# Reading a nanobody interface on a Gemmata TIGR03067 protein

A phenylalanine on one strand of our target anchors a patch of hydrophobic side chains, with acidic residues and lysines around its edge. The target is a TIGR03067 domain-containing protein from Gemmata, and the binder is a 112-residue nanobody. Every structure and outcome here is a computer prediction that no experiment has tested.

Target sequence: MVRFALLGSLVLALVSHAWAEDKKDMPKELVPFQGTWKVVKAEVKGEAVLEKDFAAGRFIFEGTKVTVIEDEKSKPDVGTFAVSNEKEPFTIDLVQPDDKALGIYKFDKDGKLTMCFATGKDATRPKEFDGKNAALLVLEKVKK

Starting nanobody: EVQLVESGGGLVQAGGSLRLSCVASGISISMSRMAWYRQPPGNERDWVATIGFLFSSYADSVKGRFTVSRDNAKNTLYLQMNSLEPEDTATYYCWDHKRNIWGQGTLVTVSS

Structure prediction before any mutation:
Amino acid sequence: MVRFALLGSLVLALVSHAWAEDKKDMPKELVPFQGTWKVVKAEVKGEAVLEKDFAAGRFIFEGTKVTVIEDEKSKPDVGTFAVSNEKEPFTIDLVQPDDKALGIYKFDKDGKLTMCFATGKDATRPKEFDGKNAALLVLEKVKK
Amino acid sequence: EVQLVESGGGLVQAGGSLRLSCVASGISISMSRMAWYRQPPGNERDWVATIGFLFSSYADSVKGRFTVSRDNAKNTLYLQMNSLEPEDTATYYCWDHKRNIWGQGTLVTVSS
């Protein structure tokens, strides 16, 4: 079945279709993001989110493409992403035709990804990793 | 049991503003995909706005005038409506996508 191919190493065949602009064309700062990440902790506007409410959450980065999965039944949000790692705090932008999410990111020593995104139409990019005025997400890469 | 309860509707003059609230109980809406719909008198229910994890989207007729947001501390979804027009007159409903649950609605009447 196709899911075997998707589970398998080179199965990134599905990914290779989406990664037509793959490694040779991809900005190097995007490389650490590549793959599937599950949400393991979330805080939104000062409130911790319960595991049952984020457990299905996934971010999938494929080349310059990002897919955000909220739950098993919802249509995923698909867009592009760009980052800047020239000075701290490092920035990440997720972009769709009618919207964008402006954030900051860091990778910790254990390889976890922390992202903090502005919430609301007029919100500005966060300046610190603080969920009191933003959406703070901690993610782990899904093992193959 | 999951419940959604809208409030904040009322009579407002054209050009005015109104903020609708949708208080959720039985679920956390922090990362839920939620939406606002409206049903004008004598018409079918129309989509207004959706809020997901990080992105919001809007019907063309309300872009630039309406803003969907949430306050997790109050477990409440909001619809800020500015520059209201008579055509915005409707009963407004909030909706939880995952559970397919609707609120009972709140009436907004925009007079010219």
């Amino acid at each position: 079945m196709v899911r075997f191919a998707l589970l398998g190493s080179l199965v990134l065949a599905l990914v290779s279709h989406a990664w037509a602009e793959d490694k040779k064309d991809m900005p190097k700062e995007l490389v650490p993001f590549q793959g599937t990440w599950k949400v393991v902790k979330a805080e939104v506007k000062g409130e911790a989110v319960l595991e049952k409410d984020f457990a299905a959450g996934r971010f999938i980065f494929e080349g310059t493409k990002v897919t955000v999965i909220e739950d098993e039944k919802s249509k995923p949000d698909v867009g592009t992403f760009a980052v800047s790692n020239e000075k701290e705090p490092f920035t990440i932008d997720l972009v769709q035709p009618d919207d964008k999410a402006l954030g900051i990111y860091k990778f910790d020593k254990d390889g976890k990804l922390t992202m903090c995104f502005a919430t609301g139409k007029d919100a500005t990019r966060p300046k610190e990793f603080d969920g009191k005025n933003a959406a703070l997400l901690v993610l782990e890469k899904v093992k193959k | 049991e999951v419940q959604l309860v809208e409030s904040g509707g009322g009579l407002v003059q054209a050009g005015g503003s109104l903020r609708l609230s949708c208080v959720a109980s039985g679920i956390s809406i922090s990362m839920s995909r939620m939406a606002w719909y409206r049903q004008p008198p004598g018409n079918e229910r129309d989509w207004v706005a959706t809020i997901g994890f990080l992105f919001s989207s809007y019907a063309d007729s309300v872009k630039g005038r309406f803003t969907v947001s949430r306050d997790n501390a109050k477990n409440t979804l909001y619809l800020q409506m500015n520059s209201l027009e008579p055509e915005d007159t409707a009963t407004y409903y909030c909706w939880d996508h995952k559970r397919n649950i609707w609120g009972q609605g709140t009436l907004v009447t925009v007079s010219s």

Numbering is sequential along each chain and follows no antibody scheme. At the start, the binder's CDR2 lays F53 against target E70, L54 against target F59, A101 and F117, and F55 beside target L94. In CDR1, M31 makes hydrophobic contacts and R33 forms salt bridges with target E70 and D77. In CDR3, H97 meets target K73 and S74. Each design applies one or more swaps to the incumbent, the best binder so far, and is judged against it.

## 1. S30Y, G52R, L54N and S56L

Together these swaps rank far worse than the starting nanobody, which remains the incumbent. No reliable binding pose emerges, so there are no new contacts to read. Replacing the CDR2 leucine with polar asparagine plausibly suits target F59, A101 and F117 poorly. However, three other positions grow bulkier at once, and no single swap can be blamed.

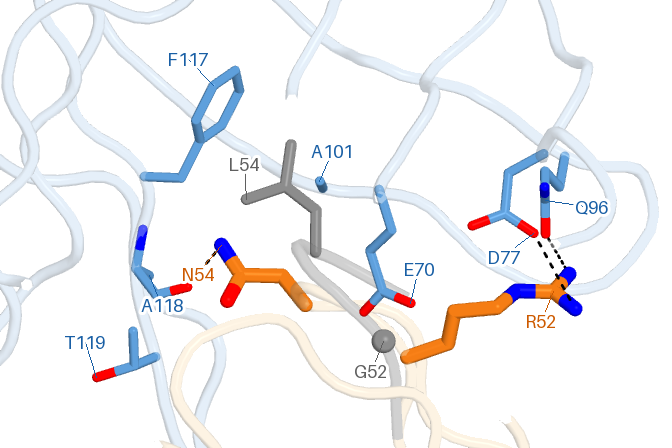
Binder swaps L54N and G52R near target E70, D77, A101 and F117, with old side chains gray, new ones orange and target residues blue. In every panel, a dashed line is a polar contact in that particular model; the description keeps to bonds found in a majority of the models.

## 2. S28V

S28V ranks about level with the incumbent and is not carried forward. The CDR1 serine only grazes target D53, whereas valine rests against it. A nonpolar group has little to offer a carboxylate, which may be why the added contact brings no benefit.

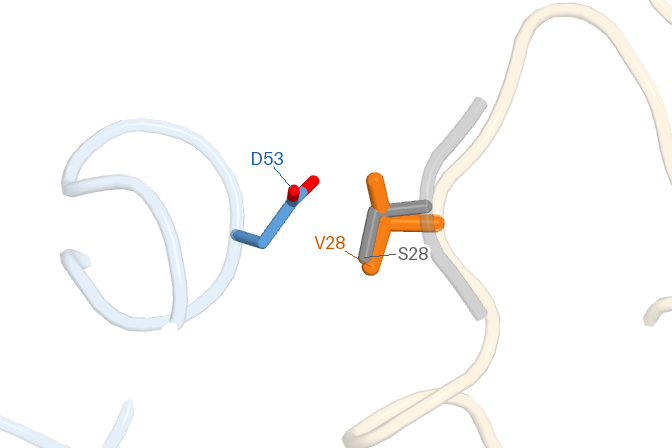
Binder swap S28V beside target D53.

## 3. F55W

F55W is computed to be favorable and becomes the incumbent. The CDR2 phenylalanine touches target D77, L94, Q96, D99 and K100. Tryptophan keeps these neighbors, extends to V68, V78, G79 and V95, and hydrogen-bonds to the backbone of target L94. Its larger ring seems to fill the space between strands more fully, and it carries an NH donor that phenylalanine lacks. Framework N72 loses contact with target V44, but the balance is positive.

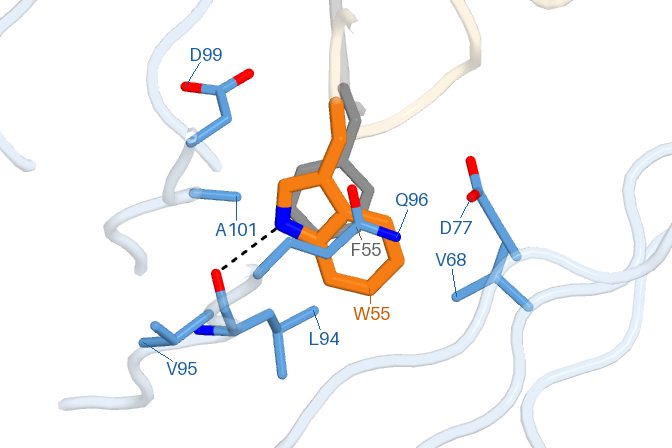
Binder swap F55W among target V68, D77, L94, V95 and Q96.

## 4. H97D

With H97D the design ranks better, and the swap is kept. The CDR3 histidine lies against target K73 and S74 and hydrogen-bonds to S74. Aspartate stays against S74 and bonds to the backbone of target K75. A carboxylate is a good acceptor and should suit a loop with lysines in it. Nearby, binder K98 gains a salt bridge with target D71, while binder R33 loses its bridge to target E70 and approaches the like charge of K75.

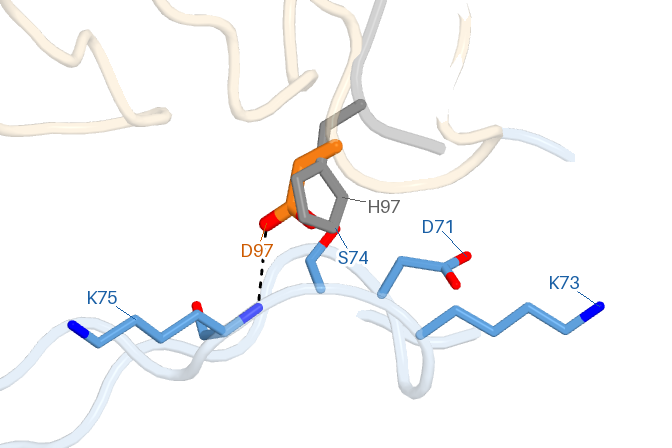
Binder swap H97D beside target D71, K73, S74 and K75.

## 5. M31I, F53M, L54V and W55N

This combination is far inferior by the score and is dropped. The model cannot place the binder with confidence. All four original residues touch the target, with M31 on target V49 and F54 and the CDR2 trio across the hydrophobic patch. Shrinking L54 and W55 probably removes much of the nonpolar fit, although the individual effects cannot be separated.

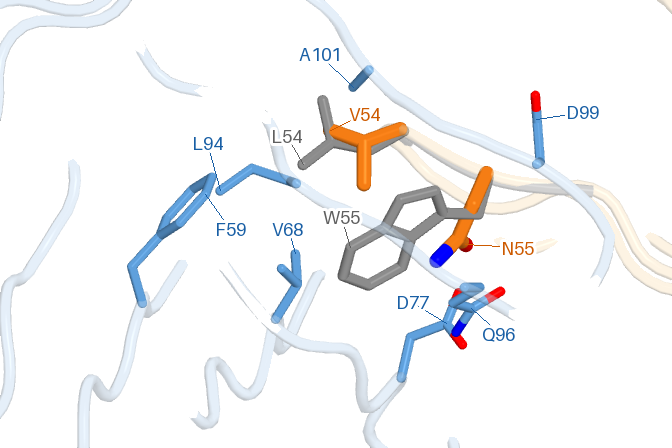
Binder swaps W55N and L54V, laid onto the earlier design's pose, near target F59, V68, L94 and Q96.

## 6. D97R

D97R ranks far worse, so aspartate stays. Arginine hydrogen-bonds to target S74 but loses the bond to the K75 backbone. Binder R33 regains its salt bridge with target E70, which evidently does not compensate. The likely lesson is that a long, positive side chain is a poor match for the loop bearing target K73 and K75.

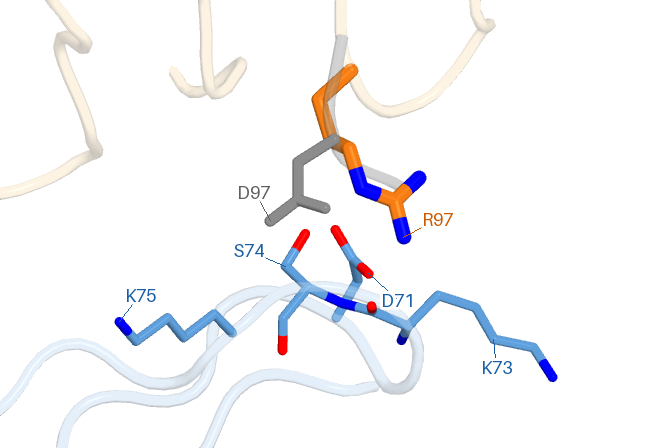
Binder swap D97R next to target K73, S74 and K75.

## 7. F53Y

F53Y is computed to be unfavorable and is set aside. Both residues keep the CDR2 backbone hydrogen bond to target E70. Tyrosine, however, leaves target A135 and L137 for G57, F59 and V68, and binder D97 loses its bond to the target K75 backbone. The added hydroxyl finds no hydrogen-bond partner on the target, which may be costly in such nonpolar surroundings.

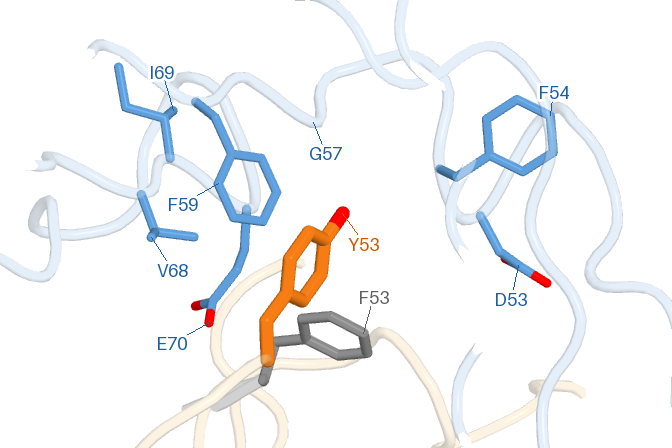
Binder swap F53Y near target G57, F59, V68 and E70.

## 8. L54I

L54I is superior by the score and takes over as the incumbent. Both CDR2 side chains contact target F59, L94 and F117, but isoleucine trades A101 for V68. Size and hydrophobicity are essentially unchanged, so shape is the probable explanation: branching closer to the backbone appears to fit this patch better.

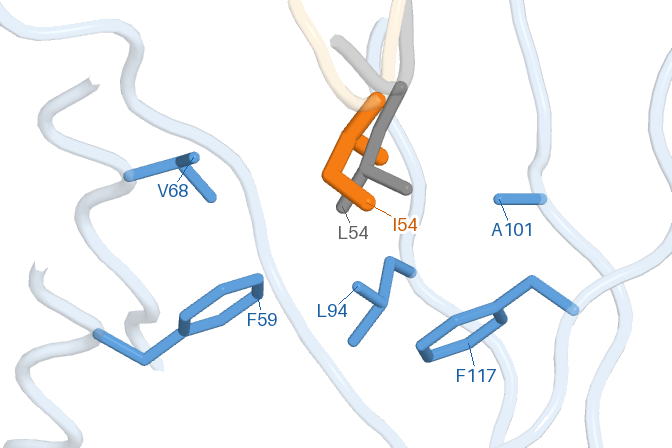
Binder swap L54I among target F59, V68, L94, A101 and F117.

## 9. G52T, F53W, S56G and Y58G

These four CDR2 swaps rank worse, and none is retained. Binder T52 adds a hydrogen bond to target D77, and G56 preserves the backbone bond to target D99. Binder W53 reaches target F54 and G57 but gives up V44 and L137, while G58 has no lasting contact. Introducing glycines may loosen the loop, but the contacts point to no single cause.

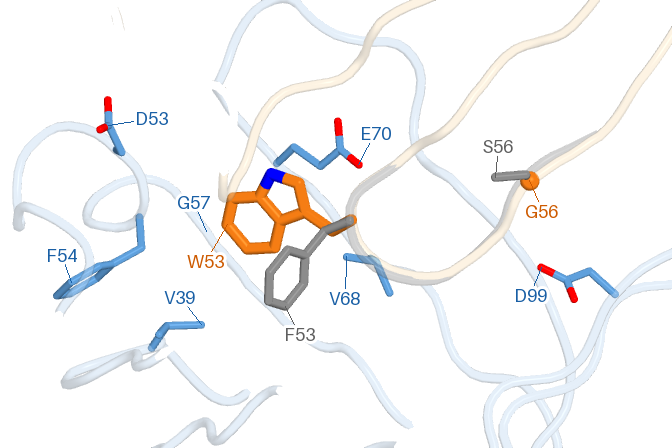
Binder swaps F53W and S56G near target F54, G57, E70 and D99.

## 10. W55L

W55L is computed to be strongly unfavorable, and tryptophan is kept. Leucine still touches target L94, Q96 and D99 and picks up K100 and A101. It loses the stretch from target D77 to G79, along with V66, V68, V95 and the bond to the L94 backbone. Binder I54 also comes away from target F59 and V68. Hydrophobicity alone seems insufficient here, and the neighboring residue's fit may depend on the large ring.

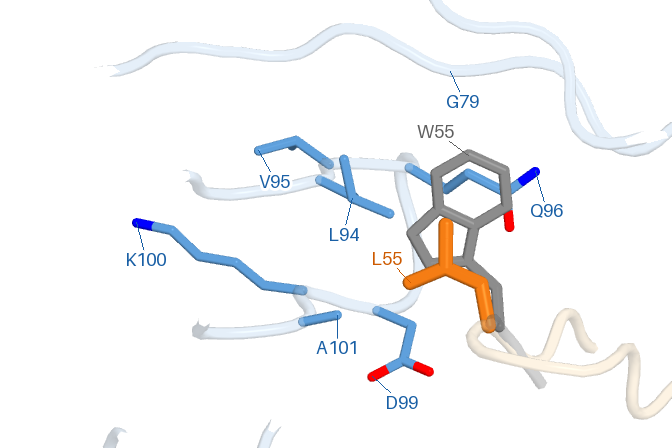
Binder swap W55L near target G79, L94, Q96, D99 and A101.

## 11. R33G, S56A, S57H and D97S

The design with these swaps ranks far worse and leaves the incumbent in place. Glycine at binder position 33 removes the salt bridge to target D77, and serine at 97 no longer holds the target's S74 and K75. Binder K98 also loses its bridge to target D71. Binder A56 keeps the backbone bond to target D99, and H57 adds a bond to D77. The lost polar contacts plausibly outweigh that gain, though no swap is tested alone.

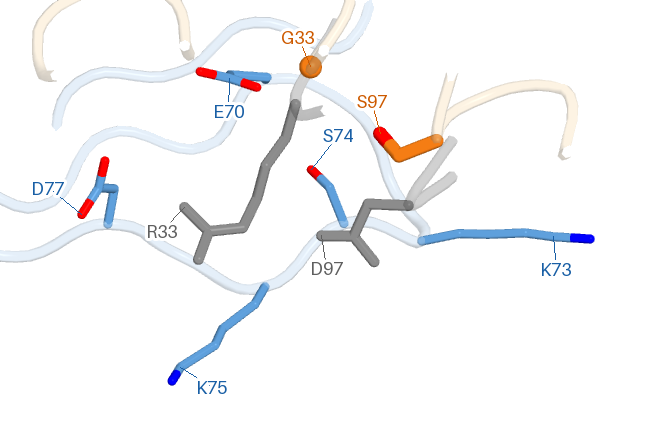
Binder swaps R33G and D97S near target E70, S74, K75 and D77.

## 12. S32A

S32A makes no appreciable difference to the ranking, so serine stays. Either side chain at this CDR1 position merely brushes target E70, suggesting that the hydroxyl does little for the interface.

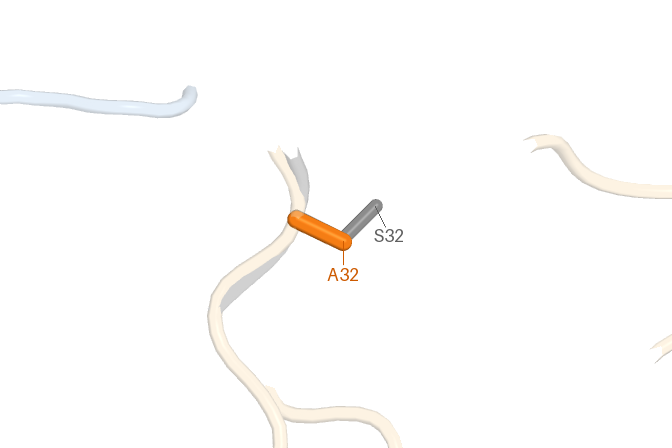
Binder swap S32A, with no target residue close enough to be drawn.

## 13. F53L, S56T, D97E and N100D

This set is computed to be favorable, and all four swaps pass into the incumbent. Binder L53 keeps target F59 and E70, exchanging V44 and L137 for V68. Binder T56 supplements the backbone bond to target D99 with a side-chain hydrogen bond. In CDR3, E97 preserves the contacts with target S74 and K75, while D100 stays clear of the target.

Binder R33 also moves away from the like charge of target K75 and M31 gains target A42, although binder K98 loses its bridge to target D71. Several of these changes could help, so the credit belongs to the group.

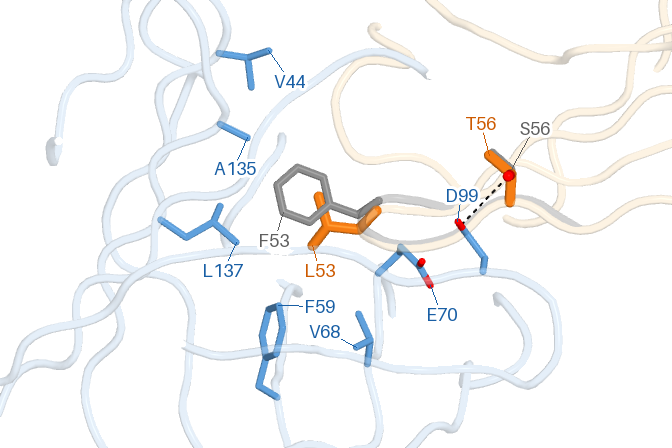
Binder swaps F53L and S56T near target F59, V68, E70 and D99.

## 14. I54T

By the score, I54T is far inferior, and isoleucine remains. Threonine still touches target F59, V68 and L94 but no longer reaches F117, and binder R33 slips off target E70 and S74. Threonine branches as isoleucine does, yet is shorter and polar. Branching therefore seems useful only with enough nonpolar bulk behind it.

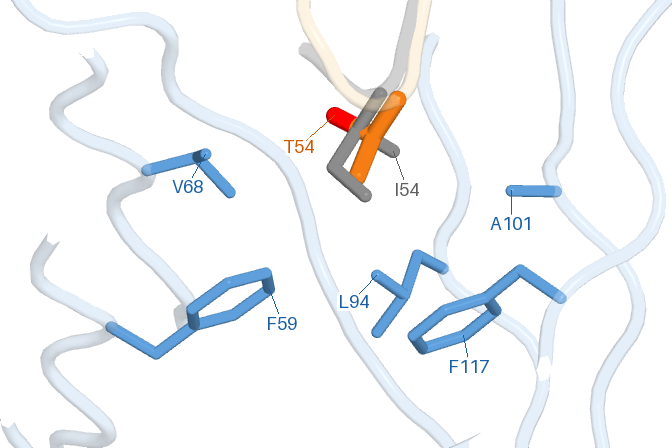
Binder swap I54T among target F59, V68, L94 and F117.

## 15. W55Y

W55Y ranks far worse and is discarded. Tyrosine keeps target D77, L94, V95 and Q96, and its hydrogen bond goes to the backbone of V95 instead of L94. Contact with target V66, V68, V78, G79 and D99 disappears. An aromatic ring with a donor is apparently no substitute for the breadth and geometry of the indole.

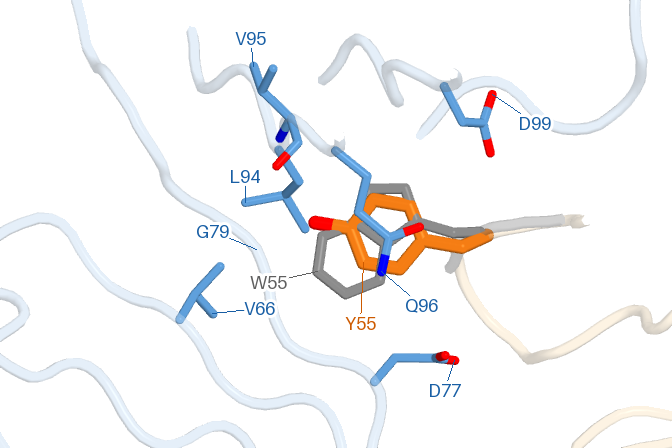
Binder swap W55Y near target V66, D77, G79, L94 and V95.

## 16. S30G

S30G is inferior by the score, so the incumbent stands. The CDR1 serine only skims target V49, and glycine only skims V44. Neighboring binder M31 loses target A42, perhaps because the loop is more flexible, but these small changes do not clearly explain the result.

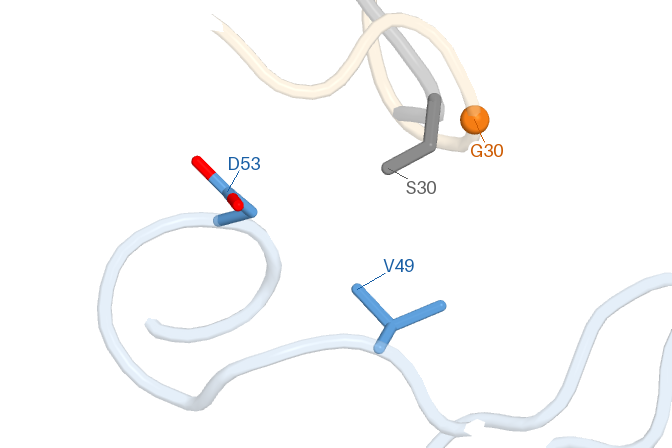
Binder swap S30G near target V49 and D53.

## 17. S30L, G52R, T56I and E97N

The combination is computed to be unfavorable and is not adopted. Binder L30 gains target V44 and A135, and R52 forms a salt bridge with target D77 and a hydrogen bond to Q96. Meanwhile, binder R33 switches its bridge from D77 to E70. Binder I56 cannot make threonine's side-chain bond to target D99, and N97 bonds to target S74 instead of the K75 backbone. The new contacts seem partly to displace existing ones, but no swap can be singled out.

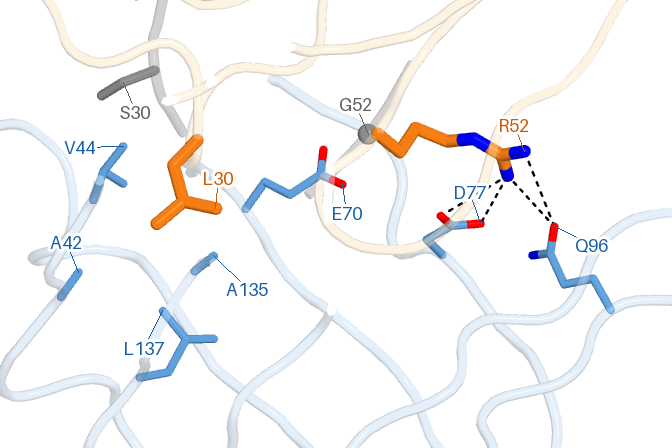
Binder swaps G52R and S30L near target V44, E70, D77, Q96 and A135.

## 18. G52I

G52I ranks far worse, and glycine is retained. Glycine hardly meets target E70, whereas isoleucine presses against both E70 and D77. Binder R33 loses its packing against target E70 and S74, though it gains a backbone bond to E70. The swap probably crowds an acidic spot with nonpolar bulk. The designs with threonine or arginine here also rank worse, which fits a preference for glycine, although they contain other swaps.

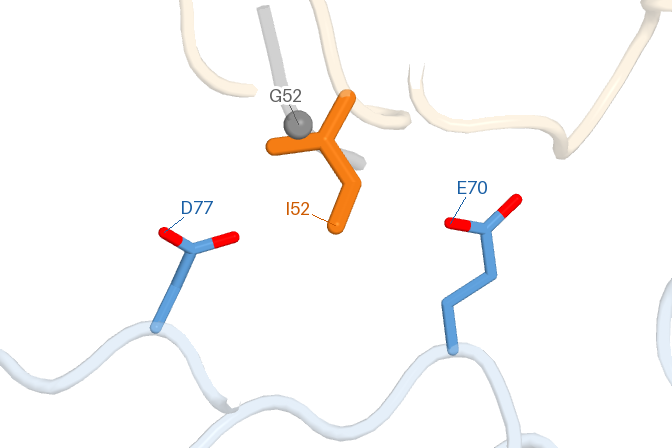
Binder swap G52I beside target E70 and D77.

## The overall best design

Design 13 is the overall best. It carries F53L, L54I, F55W, S56T, H97E and N100D relative to the starting nanobody and ranks far better, with a confidently predicted interface.

Final nanobody: EVQLVESGGGLVQAGGSLRLSCVASGISISMSRMAWYRQPPGNERDWVATIGLIWTSYADSVKGRFTVSRDNAKNTLYLQMNSLEPEDTATYYCWDEKRDIWGQGTLVTVSS

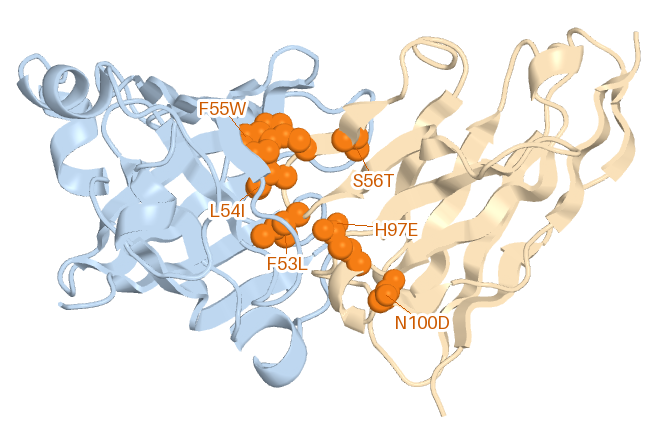
The whole final complex, with the target pale blue, the binder pale orange and side chains that differ from the start shown as orange spheres.

## What this target wants from a binder

The predictions favor a hydrophobic CDR2 tip surrounded by polar contacts. Binder position 55 does best with tryptophan, which spreads across the target's strands and bonds to its L94 backbone. Position 54 favors isoleucine against target F59, V68, L94 and F117. Position 53 accommodates leucine or phenylalanine while its backbone bonds to target E70.

Around this core, the predictions favor an acidic residue at binder position 97, facing target S74 and K75. The best design also places binder T56 against target D99, R33 against target D77, framework K63 against target D98 and M31 against target V49 and F54, although none of these is tested alone.

The computed rankings argue against smaller side chains at binder position 55, polar ones at 54, tyrosine at 53, arginine at 97, bulk at 52 and glycine at 30. The modest swaps at 28 and 32 change little. On this target, an added contact seems worthwhile only when its chemistry fits and it leaves the main interactions in place.